Target: small ribosomal subunit protein uS15 from Synechococcus elongatus.

Target sequence: MSLTQARKQEIFEAYQIHPTDTGSADVQVAVLSERISRLSQHLQQNKKDFASRTGLLRLIGQRKRLLAYILKQDRDRYKALIERLGIRG

Starting antibody Fv, numbered sequentially along each chain: VH: QVQLVQSGAEVKKPGASVKVSCKAFGYTFTLVQIHWVRQAPGQGLEWVGWILPNNGNTNYAQKFQGRVTMTRDTSISTAYMELSRLRSDDTAVYYCARLKSRTEAFDIWGQGTMVTVSS VL: DIQMTQSPSSVSASVGDRVTIACRASESIINLLNWYQQRPGKAPQLLIYAADLLASGVPSRFSGSGSGTDFTLTINSLQPEDFATYYCQQARKKPLTFGGGTKLEIK

Co-folded model of the target and the binder:
């Protein structure tokens, strides 16, 4: 599920440190988390959409890799981010 | 137009409870934490705790453990803070505020709710 | 807990003056310091975040600097609307803590 530009902008503003920071790992995790949430909700109502299920697994894998990168860089940053997004760490 | 709108002022007796509401407008309520901060008359700012509206997870300052409960109703984009066993030194303006990302700054504040505790 | 110390606790100044407010953390907070302005009877408003980044809509006469433990807020050419109380807040560790405030009064 793709996000509207307005929703992406809202996530950028909520999770970026610098106004031009649209590509940081924190921002990318936040965008992925929104996409994962929307796709999971879609699949609850469309259980036989196997293409979307495959897409969901890909997004979860991408987020996991970014979170591992953040954890390696800064444990406190990782803890704060998963706490802000409600991700089980 | 992003804003947080709080419930009106309250006057309580010692030992009572108060529940303050905080309704979010103009943004996705479940996206970020709502924090509660209070300010006694003529004093500075004191952090009370936070709730993540997404899942209802909370974290309270140790001073308020056992007396504060934070909840939310996502269907009406509203957060709540309930403080029990009120004392006169709980007299303060109680603010809700939205957390901005990794900077953990509060970029949007409610207008505040005066809670007066007097015998 | 990280203790935040602001100085001075109050300052008197005139319109057009330059004012500097200091904030010191009890341990390094890198650049994770935020500044708020609170006008009488109003909620605090975010002024500066991450030590030196201006919040949306904040006039350029406000600037922040510092890293580690020592931070400053500077207001160039004070305006009548700048007479308020200013708070710093650290964002490095929970619990989030505020400085005691600096009241800026008209002389």
């Amino acid at each position: 599920m793709s996000l509207t530009q307005a929703r992406k902008q809202e996530i950028f503003e909520a999770y970026q440190i610098h106004p031009t920071d649209t590509g940081s790992a924190d921002v990318q995790v936040a965008v992925l988390s929104e996409r994962i949430s929307r796709l999971s909700q879609h699949l609850q109502q469309n259980k036989k959409d196997f293409a979307s299920r495959t897409g969901l697994l890909r997004l979860i894998g991408q987020r996991k890799r970014l979170l591992a990168y953040i954890l390696k860089q800064d444990r406190d940053r990782y803890k704060a981010l998963i706490e802000r997004l409600g991700i089980r760490g | 137009q992003v804003q947080l709108v709080q419930s009106g002022a309250e006057v309580k007796k010692p030992g009572a409870s108060v529940k303050v509401s905080c309704k979010a407008f103009g943004y996705t309520f479940t996206l970020v934490q709502i924090h509660w901060v209070r300010q006694a008359p003529g004093q500075g700012l004191e952090w009370v705790g936070w709730i993540l509206p997404n899942n209802g997870n909370t974290n309270y300052a140790q001073k308020f453990q056992g007396r504060v409960t934070m909840t939310r109703d996502t269907s009406i984009s509203t957060a709540y803070m309930e403080l029990s066993r009120l004392r006169s030194d709980d007299t303060a303006v109680y603010y809700c505020a939205r957390l901005k990302s990794r900077t953990e700054a509060f970029d949007i504040w409610g207008q505040g709710t005066m809670v007066t505790v007097s015998s | 807990d990280i203790q935040m110390t602001q100085s001075p606790s109050s300052v008197s100044a005139s319109v057009g003056d330059r004012v500097t407010i200091a904030c010191r953390a009890s341990e390094s907070i890198i650049n994770l310091l935020n500044w708020y302005q609170q006008r009488p009877g109003k909620a605090p408003q975010l002024l500066i975040y991450a030590a030196d980044l201006l919040a949306s809509g904040v006039p350029s006469r406000f600037s922040g600097s510092g890293s580690g433990t020592d931070f400053t807020l500077t207001i160039n050419s004070l305006q009548p609307e700048d007479f308020a109380t200013y708070y710093c807040q650290q964002a490095r560790k929970k619990p989030l803590t505020f400085g005691g405030g600096t009241k800026l009064e008209i002389k």

All structures and changes in binding were computed predictions, not lab measurements.

## Step 1: heavy Thr28

The first swap was heavy Thr28 to His, in CDR-H1, where the threonine hydrogen-bonded to the target's Arg7 and Glu10. The variant ranked worse than the starting design, which remained the reference. It could not be placed reliably on the target, perhaps because the larger ring could not reproduce the hydroxyl's bonds.

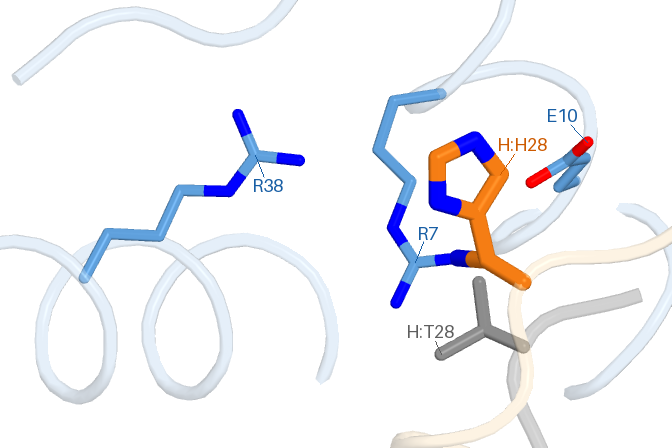
Heavy Thr28 to His, with the old side chain in gray, the new one in orange, and target Arg7, Glu10 and Arg38 in blue. In every panel, a dashed line is a polar contact in that particular model; the text goes by what most predictions agree on, which may be fewer bonds.

## Step 2: heavy Ser101

In CDR-H3, heavy Ser101 to Pro replaced a residue that lay against target Tyr15 and used its backbone to hydrogen-bond with target Ala14 and Arg84. This design ranked far better and became the reference.

Proline gave up those bonds but packed against both Tyr15 and Arg84. Heavy Gln33 gained a hydrogen bond to Arg84 and heavy Lys100 gained bonds to the target backbone at Ala14 and Gln16, while heavy Leu52 lost contact with Arg84. Proline restricts backbone rotation, so it probably held the loop in a shape that suited its neighbors.

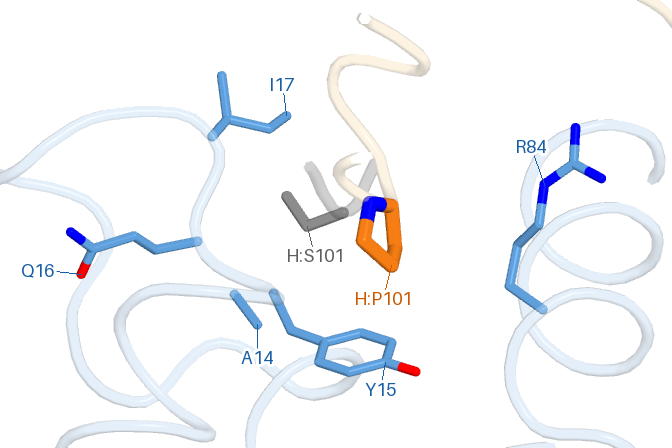
Heavy Ser101 to Pro, with target Ala14, Tyr15, Gln16 and Arg84.

## Step 3: heavy Arg102

Heavy Arg102 to Lys kept the positive charge at the next CDR-H3 position. In the reference, the arginine formed salt bridges with target Asp21 and Asp26 and hydrogen bonds with Ser24 and the Tyr15 backbone. It also rested against target Tyr15, Ile17 and Asp26, near the like-charged Arg77.

Lysine ranked far worse and gave no dependable binding geometry. Charge alone was apparently insufficient: arginine's flat guanidinium group can bridge partners spread more widely than a lysine amine can reach.

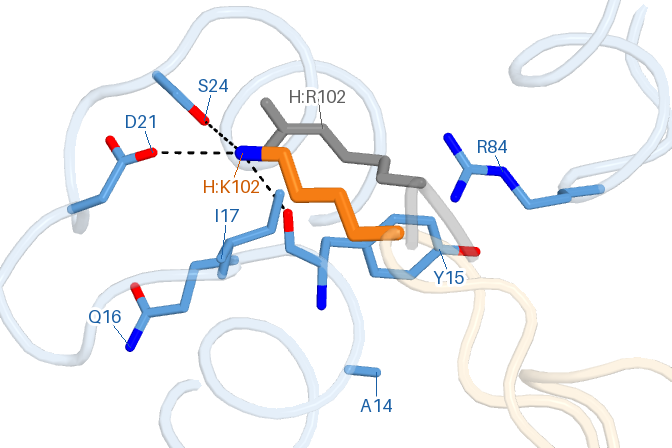
Heavy Arg102 to Lys, with target Tyr15, Ile17, Asp21 and Ser24.

## Step 4: heavy Lys100 and Arg102

This step combined heavy Lys100 to Asn with heavy Arg102 to Lys. Lys100 had bonded to the target backbone at Glu13, Ala14 and Gln16, while Arg102 held the network around target Asp21 and Asp26. The pair ranked far worse, and its placement was uncertain. Asparagine may have been too short to reach that backbone, but the swap at 102 could account for the result alone.

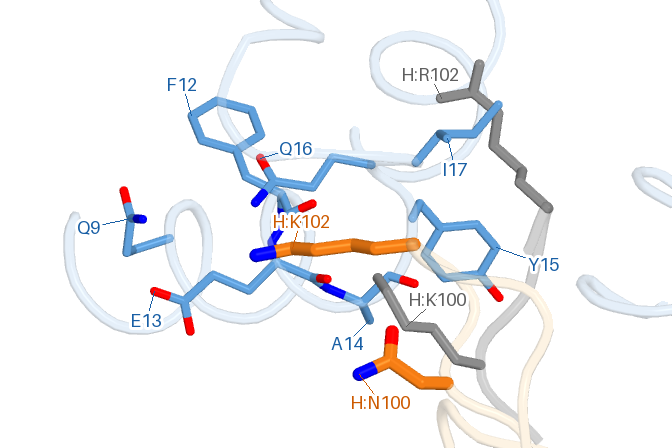
Heavy Lys100 to Asn and Arg102 to Lys, overlaid on the earlier pose, with target Glu13, Ala14, Tyr15 and Gln16.

## Step 5: light Arg92

Light Arg92 to Tyr changed a CDR-L3 residue that formed salt bridges with target Asp74 and Asp76. The result ranked worse than the reference. Tyrosine found no consistent partner, heavy Gln33 lost its bond to the backbone of target Glu83, and light Lys93 came away from Asp76. This acidic patch seemed to prefer a positive charge to a neutral ring.

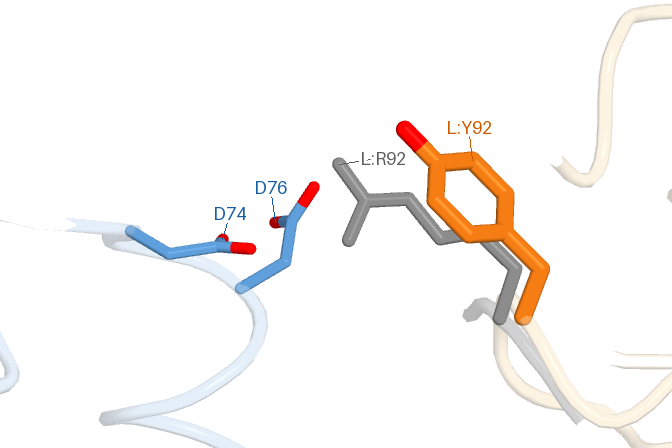
Light Arg92 to Tyr, with target Asp74 and Asp76.

## Step 6: heavy Asn55 and Arg102

Heavy Asn55 to Phe, in CDR-H2, came with heavy Arg102 to Ser. Asn55 only grazed target Gly86, whereas Arg102 reached target Asp21, Ser24 and Asp26. Together the swaps ranked far worse, leaving no trustworthy model of the complex. A short, neutral serine probably could not maintain the arginine's network, though the phenylalanine's effect was not isolated.

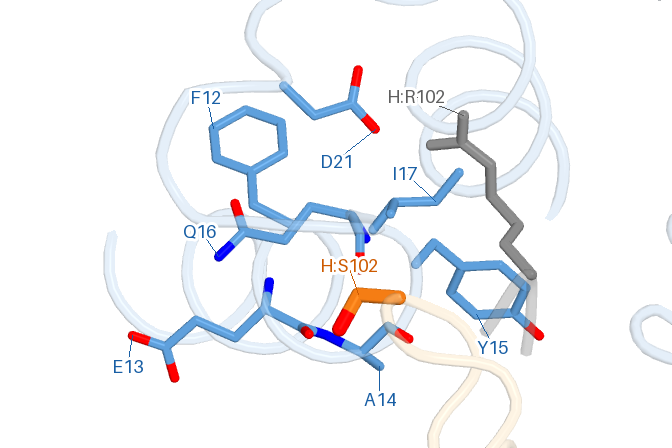
Heavy Arg102 to Ser, overlaid on the earlier pose, with target Tyr15, Ile17 and Asp21.

## Step 7: heavy Tyr27 and Glu104

The next swaps were heavy Tyr27 to Asn and heavy Glu104 to Trp. Tyr27, in CDR-H1, had marginal contact with target Glu10, and Glu104, in CDR-H3, formed a salt bridge with target Arg84. This variant ranked far worse and had no clear docking position. Trading the salt bridge for a bulky ring was the likelier cause, but either swap could have contributed.

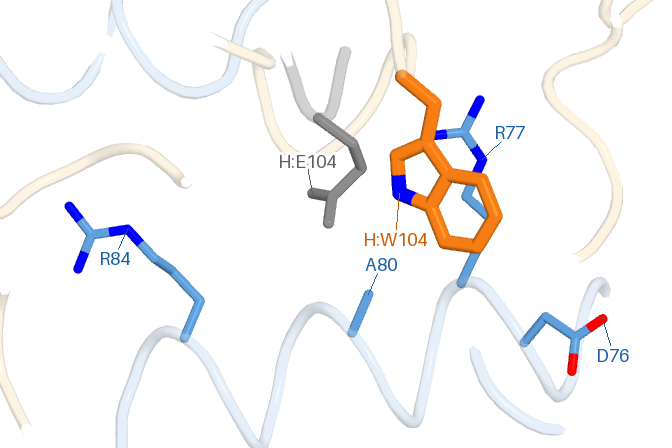
Heavy Glu104 to Trp, with target Asp76, Arg77, Ala80 and Arg84.

## Step 8: heavy Glu104

Heavy Glu104 to Gln preserved the size of the side chain paired with target Arg84 while removing its charge. It ranked far worse than the reference. The new contacts could not be established, but so close a substitution suggested that the negative charge itself mattered.

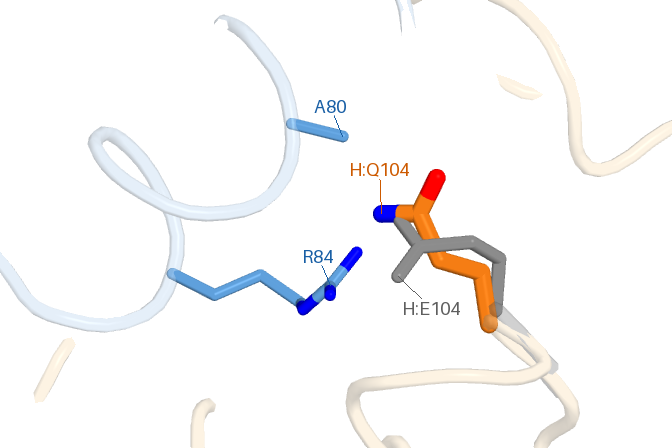
Heavy Glu104 to Gln, with target Ala80 and Arg84.

## Step 9: heavy Gln33

In CDR-H1, heavy Gln33 to Ile replaced a side chain that lay along target Arg84 and hydrogen-bonded to it and to the backbone of target Glu83. The design ranked far worse, with its position on the target unresolved. Isoleucine's side chain cannot form hydrogen bonds, which plausibly explained the drop.

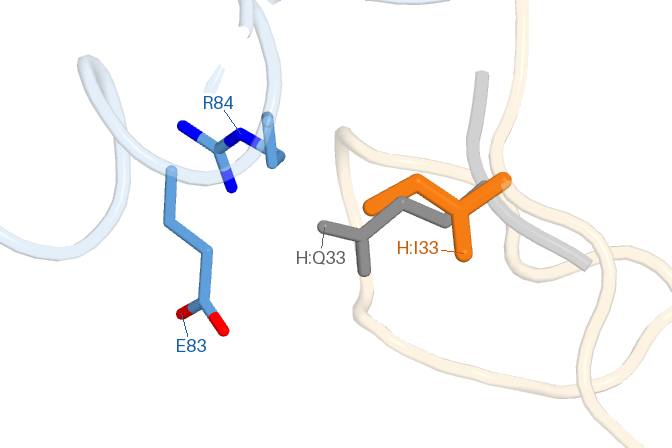
Heavy Gln33 to Ile, with target Glu83 and Arg84.

## Step 10: heavy Pro101 and Arg102

Heavy Pro101 to Ile and heavy Arg102 to Tyr altered adjacent residues. The proline sat against target Tyr15 and Arg84, and the arginine bridged target Asp21 and Asp26. The combination ranked far worse and yielded no reliable complex. It may have cost both loop rigidity and charge pairing, in unknown proportions.

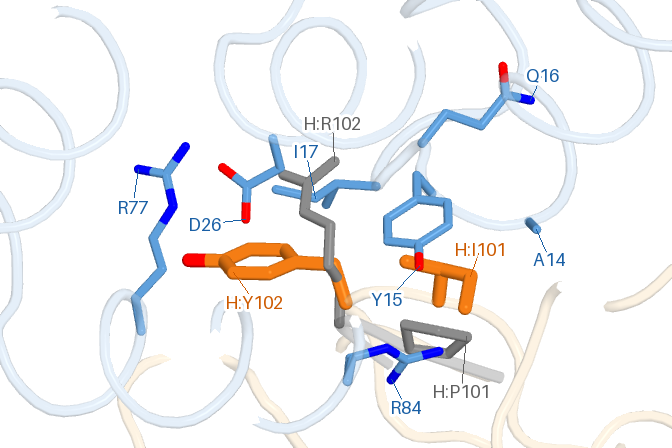
Heavy Pro101 to Ile and Arg102 to Tyr, with target Tyr15, Ile17, Asp26 and Arg84.

## Step 11: heavy Gln33

Heavy Gln33 to Val put a small, branched residue where the amide had bonded to target Glu83 and Arg84. Valine ranked far worse, and its contacts were indeterminate. With nonpolar residues of different sizes faring alike, the position appeared to need glutamine's reach and polar tip.

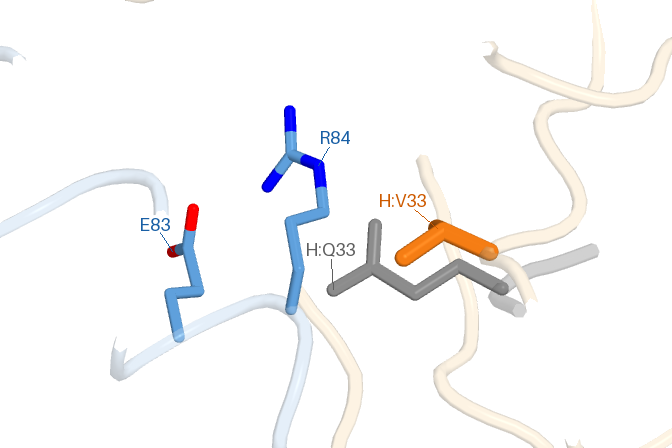
Heavy Gln33 to Val, with target Glu83 and Arg84.

## Step 12: heavy Trp50 and light Leu53

Heavy Trp50 to Lys, in CDR-H2, was paired with light Leu53 to Gln, in CDR-L2. The tryptophan leaned on target Glu83, and the leucine just brushed target His18. The outcome was a far worse ranking, without a dependable placement. Although lysine could in principle pair with Glu83, the broad ring may have mattered more for packing. Neither swap was tested alone.

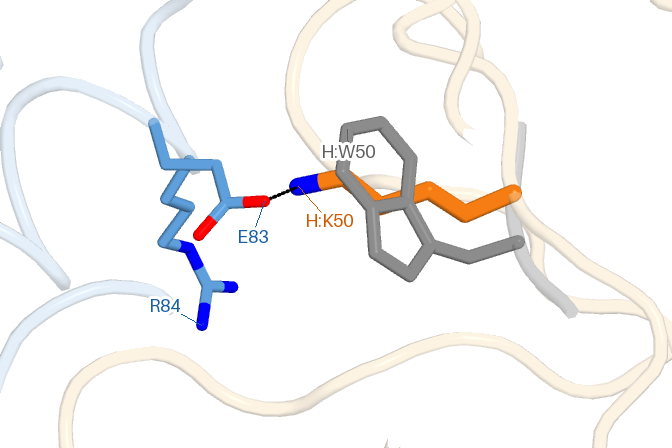
Heavy Trp50 to Lys, with target Glu83 and Arg84.

## Step 13: heavy Thr28 and light Lys94

This step joined heavy Thr28 to Tyr with light Lys94 to Asp, a charge reversal in CDR-L3. The threonine touched target Arg7 and hydrogen-bonded to Glu10, and the lysine formed a salt bridge with target Glu83. The variant ranked better, and both swaps entered the reference.

Tyr28 packed against target Arg7 and Glu34 and hydrogen-bonded to Glu34, though the bonds to Glu10 were lost, as was heavy Leu31's contact there. Asp94 formed a salt bridge with target Arg84 despite lying near the like-charged Glu83. Reaching Glu34, adding a partner for Arg84, or both may have outweighed the costs.

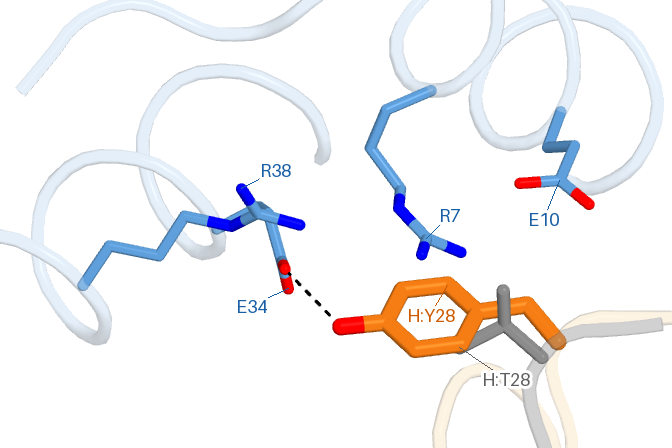
Heavy Thr28 to Tyr, with target Arg7, Glu10 and Glu34.

## Step 14: heavy Arg102

Heavy Arg102 to Tyr was tried alone on the new reference, where arginine still engaged target Tyr15, Ile17, Asp21, Ser24 and Asp26. It ranked far worse, and no convincing arrangement emerged. Taken with lysine and serine, tyrosine suggested that the site needed arginine's charge and hydrogen-bonding geometry together.

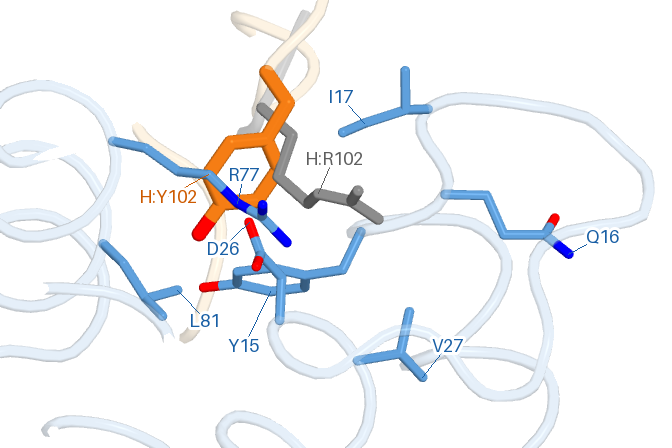
Heavy Arg102 to Tyr, with target Tyr15, Ile17, Asp26 and Arg77.

## Step 15: heavy Pro101

Heavy Pro101 to Tyr introduced a large aromatic side chain where proline met target Tyr15 and Arg84. The swap ranked far worse and left the binding mode uncertain. Tyrosine lacks proline's backbone constraint and may also have crowded the site.

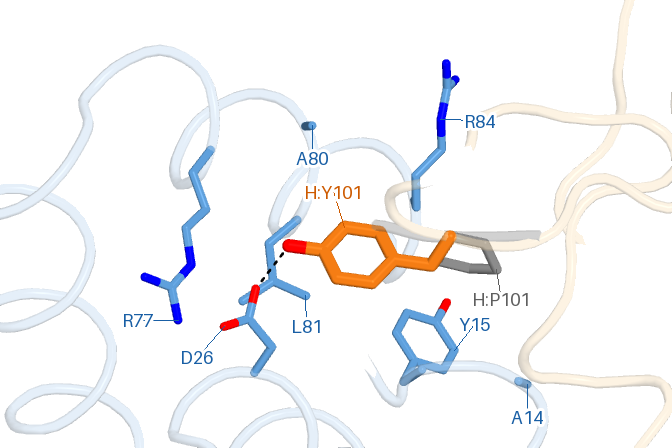
Heavy Pro101 to Tyr, with target Ala14, Tyr15 and Arg84.

## Step 16: heavy Tyr28 and light Ile30

Heavy Tyr28 to Arg accompanied light Ile30 to Lys, in CDR-L1. The tyrosine contacted target Arg7 and Glu34, while the isoleucine scarcely reached target Asp74. Ranking better, this design became the reference.

Arg28 formed salt bridges with target Glu10 and Glu34, although the positive Arg7 was close, and Lys30 paired with Asp74. Heavy Leu31 regained its contact with Glu10 but lost those with target Tyr15. Better charge matching was the likely reason, though neither swap could be credited separately.

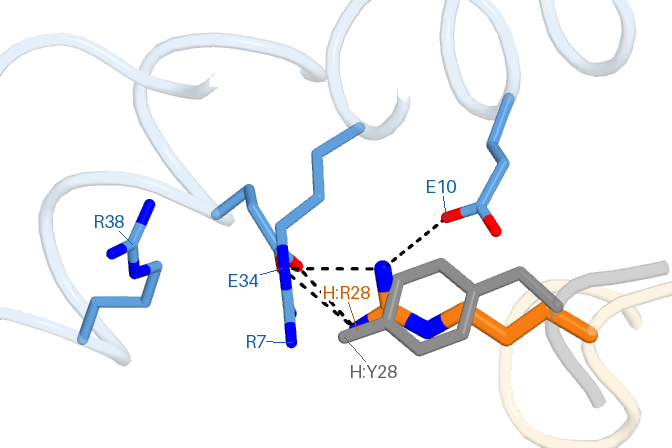
Heavy Tyr28 to Arg, with target Arg7, Glu10 and Glu34.

## Final design and target preferences

The design from step 16 was the best overall, ranking far better than the start with a confidently predicted interface. It carried heavy Thr28 to Arg, heavy Ser101 to Pro, light Ile30 to Lys and light Lys94 to Asp.

Final sequence: VH: QVQLVQSGAEVKKPGASVKVSCKAFGYRFTLVQIHWVRQAPGQGLEWVGWILPNNGNTNYAQKFQGRVTMTRDTSISTAYMELSRLRSDDTAVYYCARLKPRTEAFDIWGQGTMVTVSS VL: DIQMTQSPSSVSASVGDRVTIACRASESIKNLLNWYQQRPGKAPQLLIYAADLLASGVPSRFSGSGSGTDFTLTINSLQPEDFATYYCQQARKDPLTFGGGTKLEIK

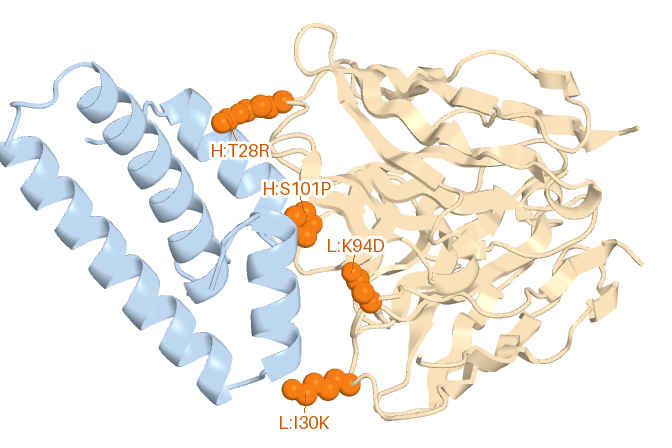
The whole final complex, with the target in pale blue, the binder in pale orange and side chains that differ from the start as orange spheres.

The predictions favored an interface carried by heavy CDR-H3: proline at 101 against target Tyr15 and Arg84, arginine at 102 for target Asp21, Ser24 and Asp26, and a negative charge at 104 for Arg84. Heavy Gln33 supplied a polar amide for target Glu83 and Arg84, and light Arg92 a positive charge for target Asp74 and Asp76.

With evidence only from paired swaps, the predictions also favored keeping heavy Lys100 and Trp50 and matching nearby charges: heavy Arg28 with target Glu10 and Glu34, light Lys30 with target Asp74, and light Asp94 with target Arg84. They disfavored replacing heavy Arg102, even with lysine, neutralizing heavy Glu104 or light Arg92, making heavy 33 nonpolar, or putting a bulky residue at heavy 101.